The binder covers a mixed surface on its target, the cytotoxic translational repressor of a toxin-antitoxin stability system from Pseudomonadota. The site includes a strand and neighbouring helices, with nonpolar side chains set among charged ones, many of them basic.

Target sequence: MTVVGAGGVTILTIKRTERFKKDYRKLKPDLQHKTDQKLTSLLQNPRPPGLVFEKLKGYTRPDIYTIHITGNYKVALLIDGTTAILRRVADHNEIDRAP

The starting design is a 63-residue minibinder: DDERYSEVFEGGNLTESEAFFLILKQARRVIDNYEKNGKKIDEDDLDNLIFMVRLYRVMFYGQ

Co-folded model of the target and the binder:
């Protein structure tokens, strides 16, 4: 129904894949901090309006979602119930090509 | 992919005390495994603890 959109999903728990951890360690400290801020925003209820949290077109089983870190960087994630499973953090082109 | 979880708080429902307790539980896990593993720190344990502290600082102290 109308709750399929990412804005209607409650996230209570964050898990990180090994790939996400490797991506994160490569980020400059400023981007690491910005990522931390966006991850805490993902956990807020209600979420702040500036958090762009959307389903990435073209991916099903599982659906892949993104949150925007900056204009150039995104996190790709899966959602399992109320758990966000973080897959990647990378520039938007890399995320759109291989989330 | 081995996943290590930050047992982060539920969206806006945890108090600072509850979040801090979760951090202490993770710290205890780090110490317990260090002692069991011949005084070697499990890097995944440490990484999870660091992650929890990073988010805690943002959530409660804006840092």
């Amino acid at each position: 129904m109308t709750v399929v959109g990412a804005g209607g999903v409650t996230i209570l728990t964050i898990k990180r894949t090994e790939r996400f951890k490797k991506d994160y360690r490569k980020l400059k400290p400023d981007l690491q901090h910005k990522t931390d801020q966006k991850l805490t925003s993902l956990l807020q209820n209600p979420r702040p309006p500036g958090l762009v949290f959307e389903k990435l077109k073209g991916y099903t089983r599982p659906d892949i979602y993104t949150i925007h870190i900056t204009g150039n960087y995104k996190v790709a994630l899966l959602i399992d119930g109320t758990t966000a499973i973080l897959r990647r953090v990378a520039d938007h082109n890399e995320i759109d090509r291989a989330p | 992919d081995d996943e290590r979880y930050s047992e982060v708080f539920e969206g806006g429902n945890l108090t600072e005390s509850e979040a801090f307790f979760l951090i202490l539980k993770q710290a205890r896990r780090v110490i317990d495994n260090y002692e069991k593993n011949g005084k070697k720190i499990d890097e995944d344990d440490l990484d999870n603890l660091i992650f929890m502290v990073r988010l805690y600082r943002v959530m409660f102290y804006g840092q």

The binder touches the target mainly through its N-terminal loop and second helix. Each candidate makes one edit to the reference, meaning the best design so far. All structures and binding effects here are computed, not measured, and may be mistaken.

## G11->H

If G11->H goes into the binder, is the complex more or less stable? It is predicted to be less stable. In the binder's loop, G11 makes a backbone hydrogen bond with target L43, whereas histidine finds no lasting contact. Glycine may allow a backbone shape that histidine resists.

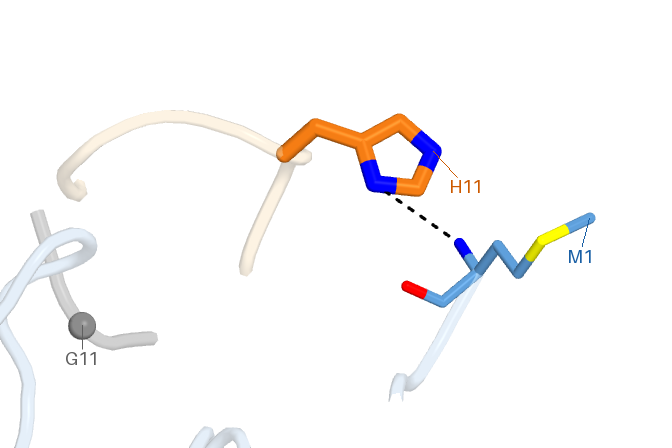
G11->H is overlaid near target M1, with the old side chain gray, the new one orange and target residues blue. In every panel, a dashed line is a polar contact in that particular model; only those that persist from model to model count as bonds in the text.

## F9->I

Is F9->I tolerated without loss of affinity? Yes, predicted affinity is about unchanged. Phenylalanine at this loop position only grazes target L12 and L43, and isoleucine is similarly loose. Binder V8 gains a backbone hydrogen bond with target I14, to no clear benefit, and the starting design remains the reference.

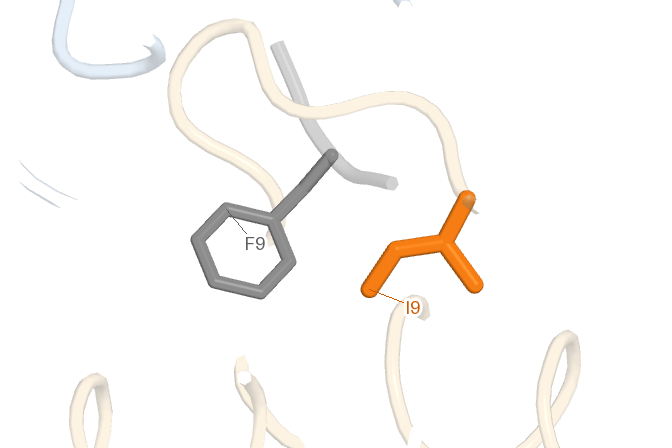
F9->I is shown with the old binder laid onto the new pose.

## R54->N

Does the R54->N variant bind more tightly than the reference? No, predicted binding is far weaker. From the second helix, R54 forms a salt bridge with target D36 and a hydrogen bond to target Y24. Asparagine, shorter and neutral, loses both, suggesting that this spot needs arginine's reach and charge.

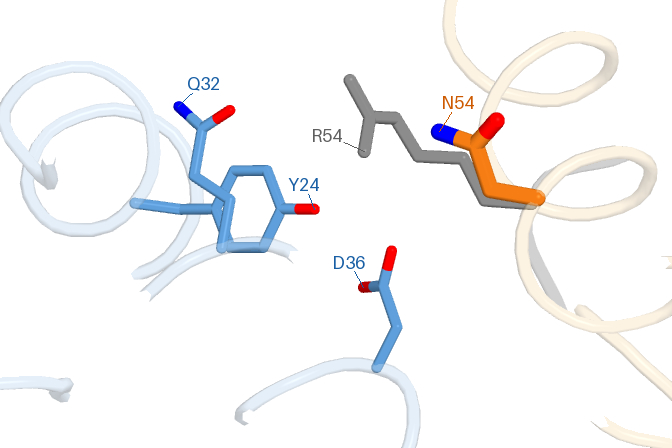
R54->N is shown with target Y24, Q32 and D36.

## V8->P

Is V8->P likely to harm binding? No, it is predicted to help, and this candidate becomes the reference. Valine rests against target L43, while proline lies against target K15. Binder S6 gains a backbone hydrogen bond with target R16, as binder D47 loses one to that residue. Proline restricts the backbone and may hold the loop in a shape suited to the target strand.

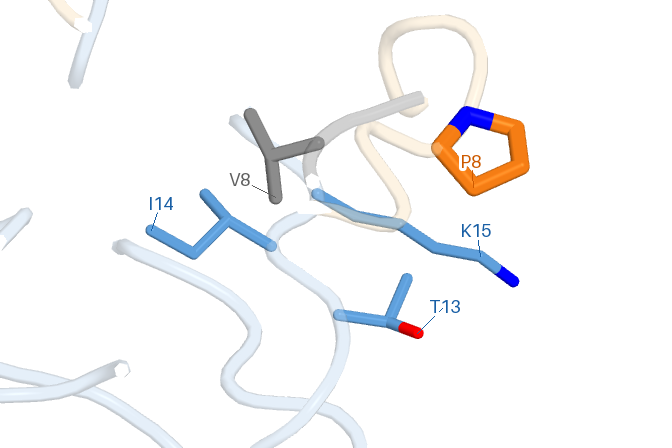
V8->P is overlaid beside target T13, I14 and K15.

## L22->E

Would you keep L22->E or drop it? Drop it, since modelled binding suffers. Neither residue at this first-helix position steadily touches the target, but binder L55 loses its contact with target L39. The new charge may disturb the binder's own helix packing.

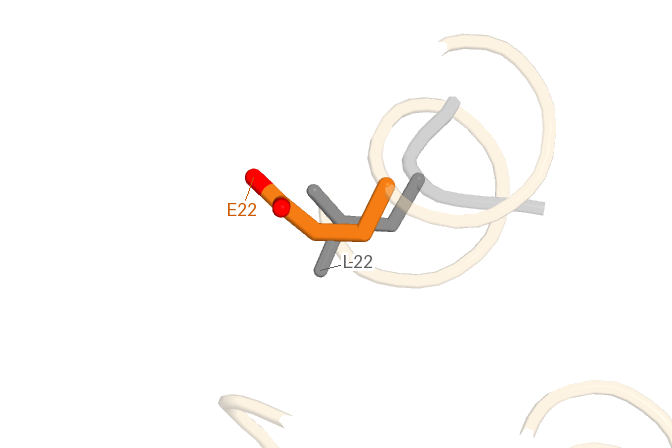
L22->E is shown in close-up.

## Y5->I

What's the verdict on Y5->I? Favourable: predicted binding improves, and the edit joins P8 in the reference. The loop's tyrosine lies against target K15, T17 and I85, while isoleucine keeps only the K15 contact. The contacts do not explain the gain, though isoleucine's preference for an extended backbone could contribute.

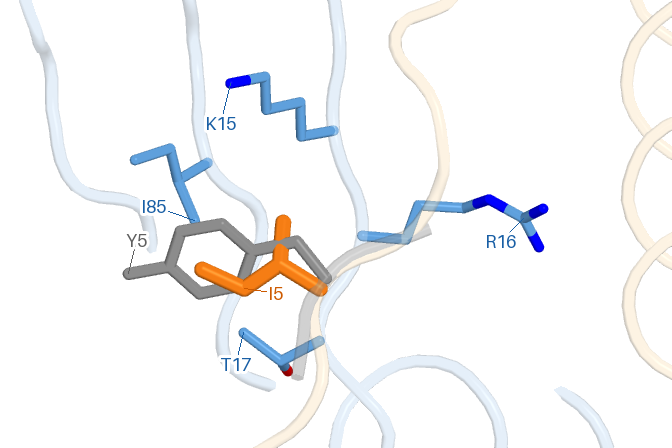
Y5->I is shown with target K15, R16, T17 and I85.

## E10->P

With E10->P in the binder, is the complex more or less stable? The prediction is far less stable. E10 only brushes target L12 and T13, yet with proline here, binder R4 and S6 lose their backbone hydrogen bonds with target E18 and R16. Proline's ring and missing amide hydrogen may upset the loop's pairing at this point.

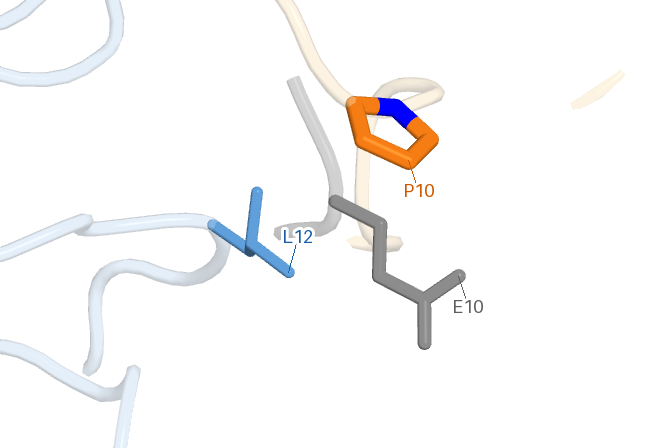
E10->P is overlaid beside target L12.

## N48->D

Can the binder take N48->D without losing affinity? No, computed affinity falls. On the second helix, N48 hydrogen-bonds to target R16, and aspartate turns that into a salt bridge. The added charge may be costly to strip of water, or may repel the binder's nearby D44 and D47.

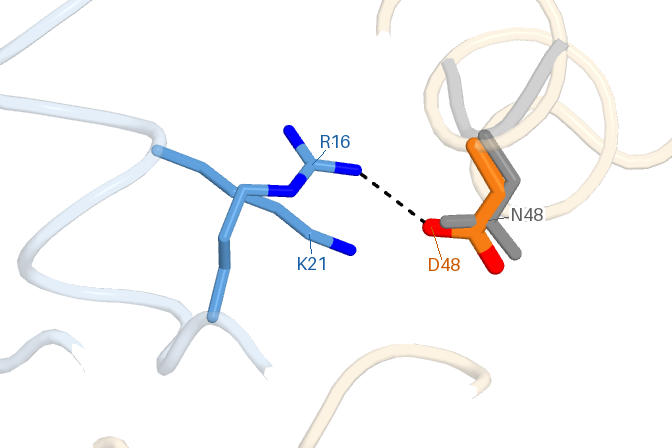
N48->D is shown with target R16 and K21.

## S6->Q

Does S6->Q give tighter binding than the reference? No, binding is expected to be much weaker. S6 nestles against target R16 and hydrogen-bonds to its backbone through both main chain and side chain. Glutamine keeps none of this, and binder R4 loses its packing against target E18. A short hydroxyl side chain seems to fit where a long amide cannot.

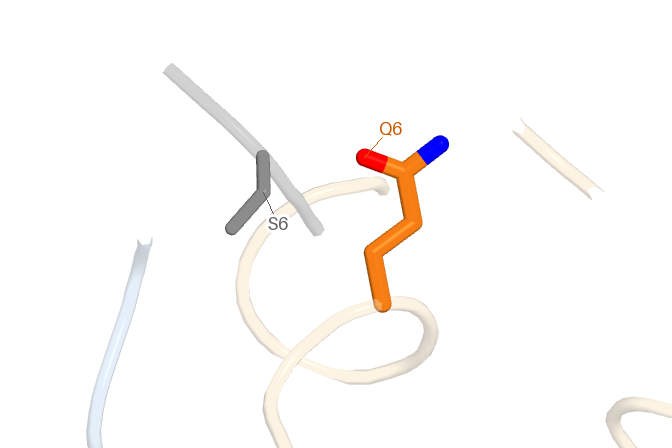
S6->Q is shown with the old binder laid onto the new pose.

## F51->L

Is F51->L likely to be harmful? No, it is predicted to be neutral, and the reference keeps F51. This second-helix ring sits against target I14, R16 and L39, while leucine holds only R16. New contacts elsewhere may compensate, including binder F9 against target I14 and a salt bridge from binder E3 to target R87.

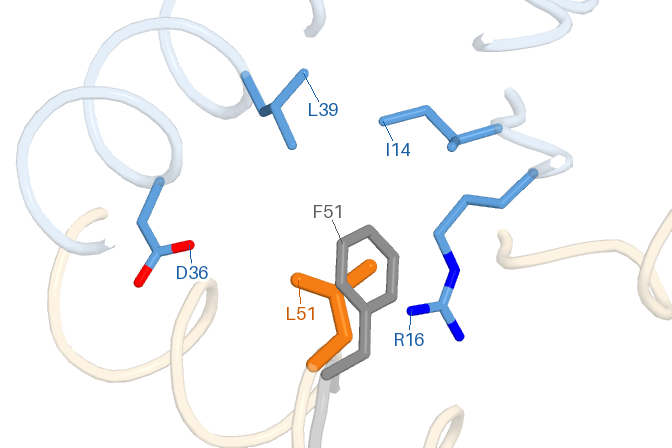
F51->L is shown with target I14, R16, D36 and L39.

## D47->A

Would you keep D47->A or drop it? Either way, predicted binding hardly shifts, so D47 stays. Alanine gives up this helix position's salt bridges with target R16 and K21. Such pairs often contribute little when water competes for them, which may be the case here.

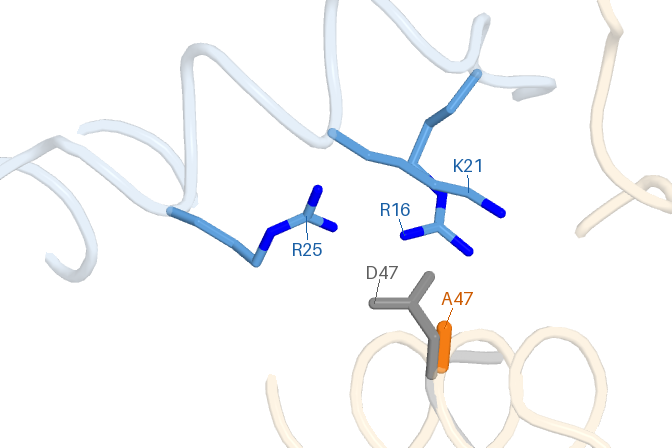
D47->A is shown with target R16, K21 and R25.

## S6->Y

What's the verdict on S6->Y? Unfavourable, with far weaker predicted binding. Tyrosine skims the target strand without serine's hydrogen bonds to target R16, and binder R4 and P8 also lose contacts. As with glutamine, a larger side chain probably keeps the two backbones apart.

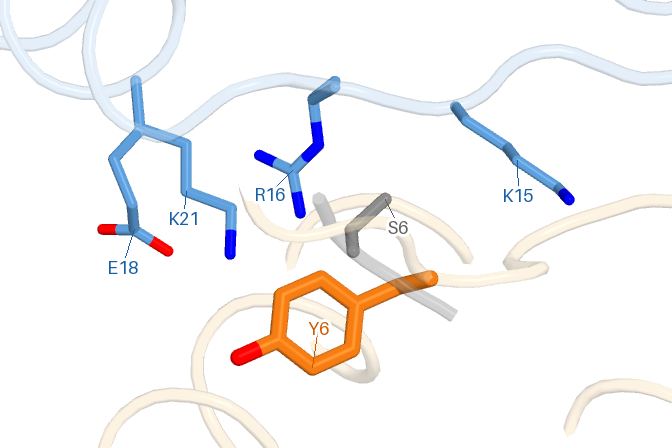
S6->Y is shown with target K15, R16, E18 and K21.

## P8->L

If P8->L goes in, does the complex become more or less stable? It becomes much less stable in the model. Leucine loses proline's contact with target K15, binder R4 and I5 let go of target E18 and K15, and the binder shifts position. This supports the idea that proline helps by shaping the loop.

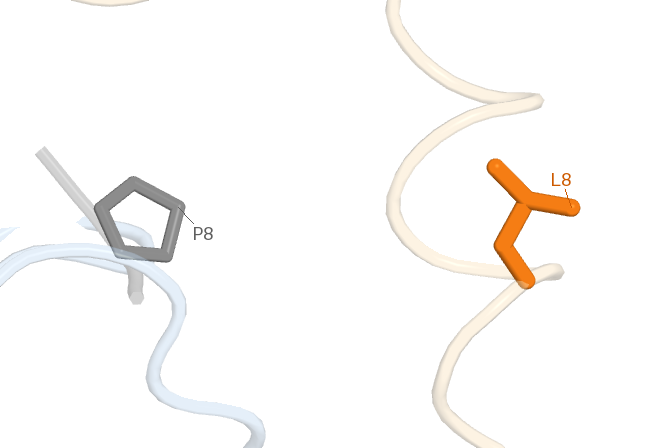
P8->L is shown with the old binder laid onto the new pose.

## E16->M

Is E16->M tolerated without loss of affinity? Yes, and predicted affinity even improves, so the reference now carries I5, P8 and M16. Neither side chain at this first-helix position has a steady target partner. Binder F9 gains packing against target I14, while binder L55 and M59 lose theirs with target L39 and T40. These mixed changes leave the gain unexplained.

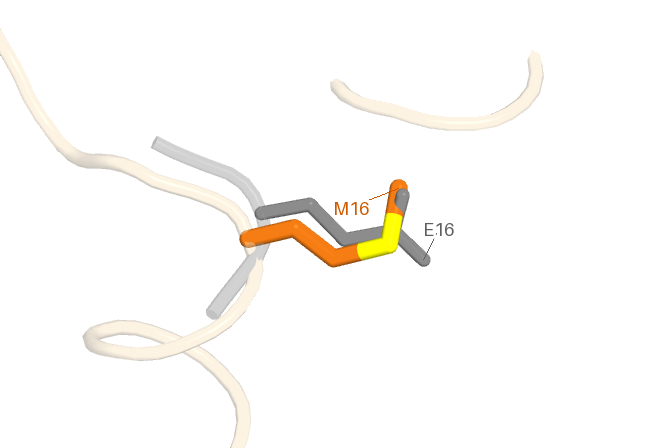
E16->M is shown in close-up.

## E3->D

Does the E3->D variant hold the target more tightly than the reference? No, computed binding is essentially unchanged, and E3 stays. This loop glutamate only grazes target T17 and R87, and the shorter aspartate still brushes T17, so there seems little to lose.

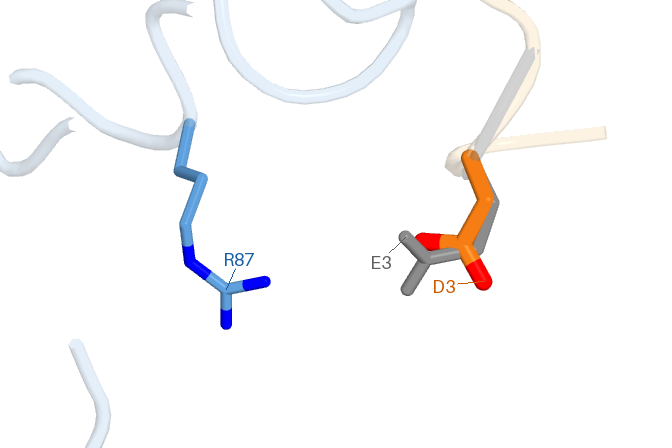
E3->D is shown with target R87.

## F9->I in the current reference

Is F9->I likely to be harmful in the edited loop? No, it is again predicted to be neutral, and F9 stays. Isoleucine gives up the ring's packing against target I14 and L43 but keeps the backbone hydrogen bond with I14. Binder L55 moves from target D36 to L39 and L43, perhaps making up the difference.

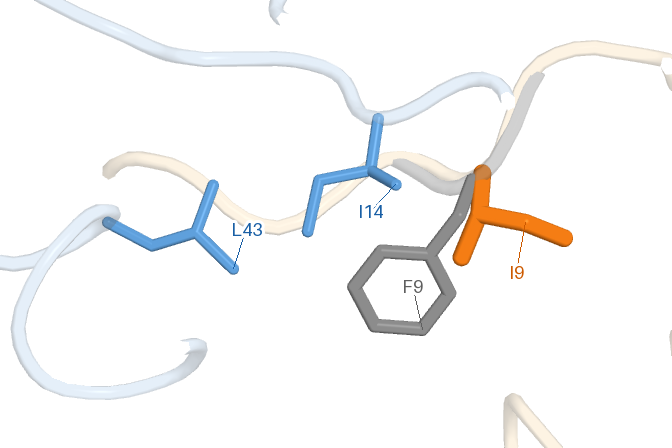
F9->I is shown with target I14 and L43.

## F51->A

Would you keep F51->A or drop it? Drop it, because predicted binding suffers badly. Alanine removes the ring that covers target I14, R16 and L39, and the binder can no longer be placed reliably, so its new contacts are unknown. Since leucine is tolerated, the likely requirement is hydrophobic bulk.

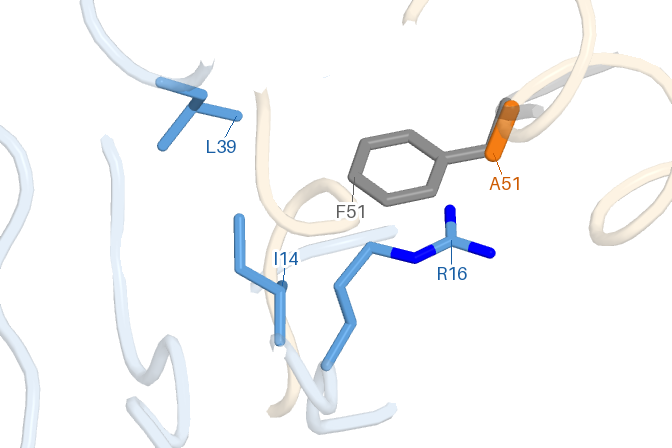
F51->A is laid onto the earlier pose beside target I14, R16 and L39.

## I5->E

What's the verdict on I5->E? Unfavourable, as modelled binding is far weaker. In this reference, I5 rests against target K15 and I85. Glutamate holds neither, the binder shifts, and binder D2 loses its backbone hydrogen bonds with target E18 and R19. Despite the lysine's charge, this patch appears to want a nonpolar partner.

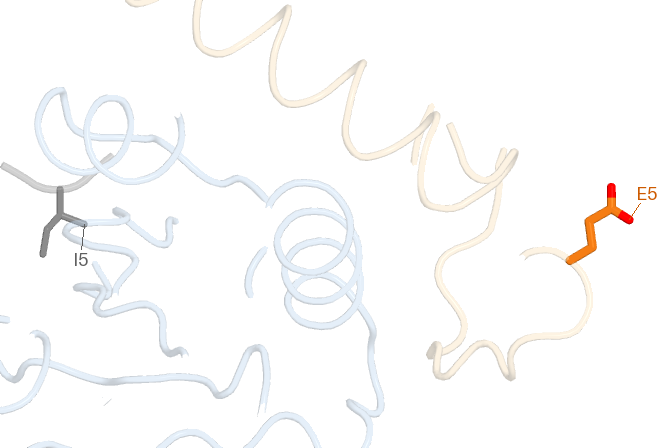
I5->E is shown with the old binder laid onto the new pose.

## E10->V

Does E10->V make the complex more or less stable? Less stable, by prediction. Valine trades glutamate's hydrogen bond to target T13 for a backbone one with target I14, and binder D44 loses its salt bridge with target K21. The lost polar contacts may outweigh the new bond.

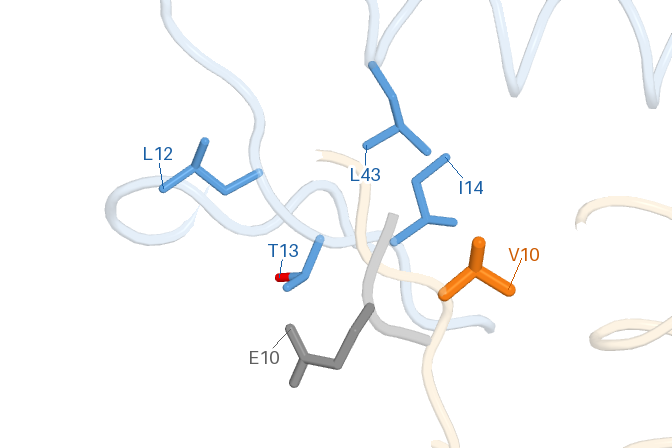
E10->V is shown with target L12, T13, I14 and L43.

## What the predictions favour

The best design carries Y5->I, V8->P and E16->M, and is predicted to bind far better than the start: DDERISEPFEGGNLTMSEAFFLILKQARRVIDNYEKNGKKIDEDDLDNLIFMVRLYRVMFYGQ

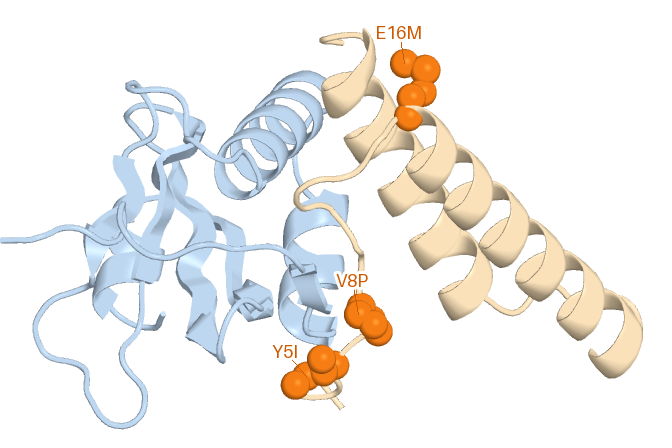
The final complex shows the target in pale blue and the binder in pale orange, with side chains changed from the start as orange spheres.

The predictions favour a binder loop whose backbone pairs with the target between L12 and R19. That loop does best with nonpolar isoleucine at position 5, small serine at 6, proline at 8, glutamate at 10 and glycine at 11. On the binder's second helix, they favour a large hydrophobic side chain at 51, arginine at 54 to reach target Y24 and D36, and neutral asparagine at 48. Away from the interface, methionine at binder position 16 and leucine at 22 each fare better than glutamate, while positions 3, 9 and 47 tolerate the edits tried.

The binder edits to avoid, on these predictions, are bulk at position 6, leucine at 8, proline or valine at 10, negative charge at 5, 22 or 48, and cutting back to alanine at 51 or asparagine at 54.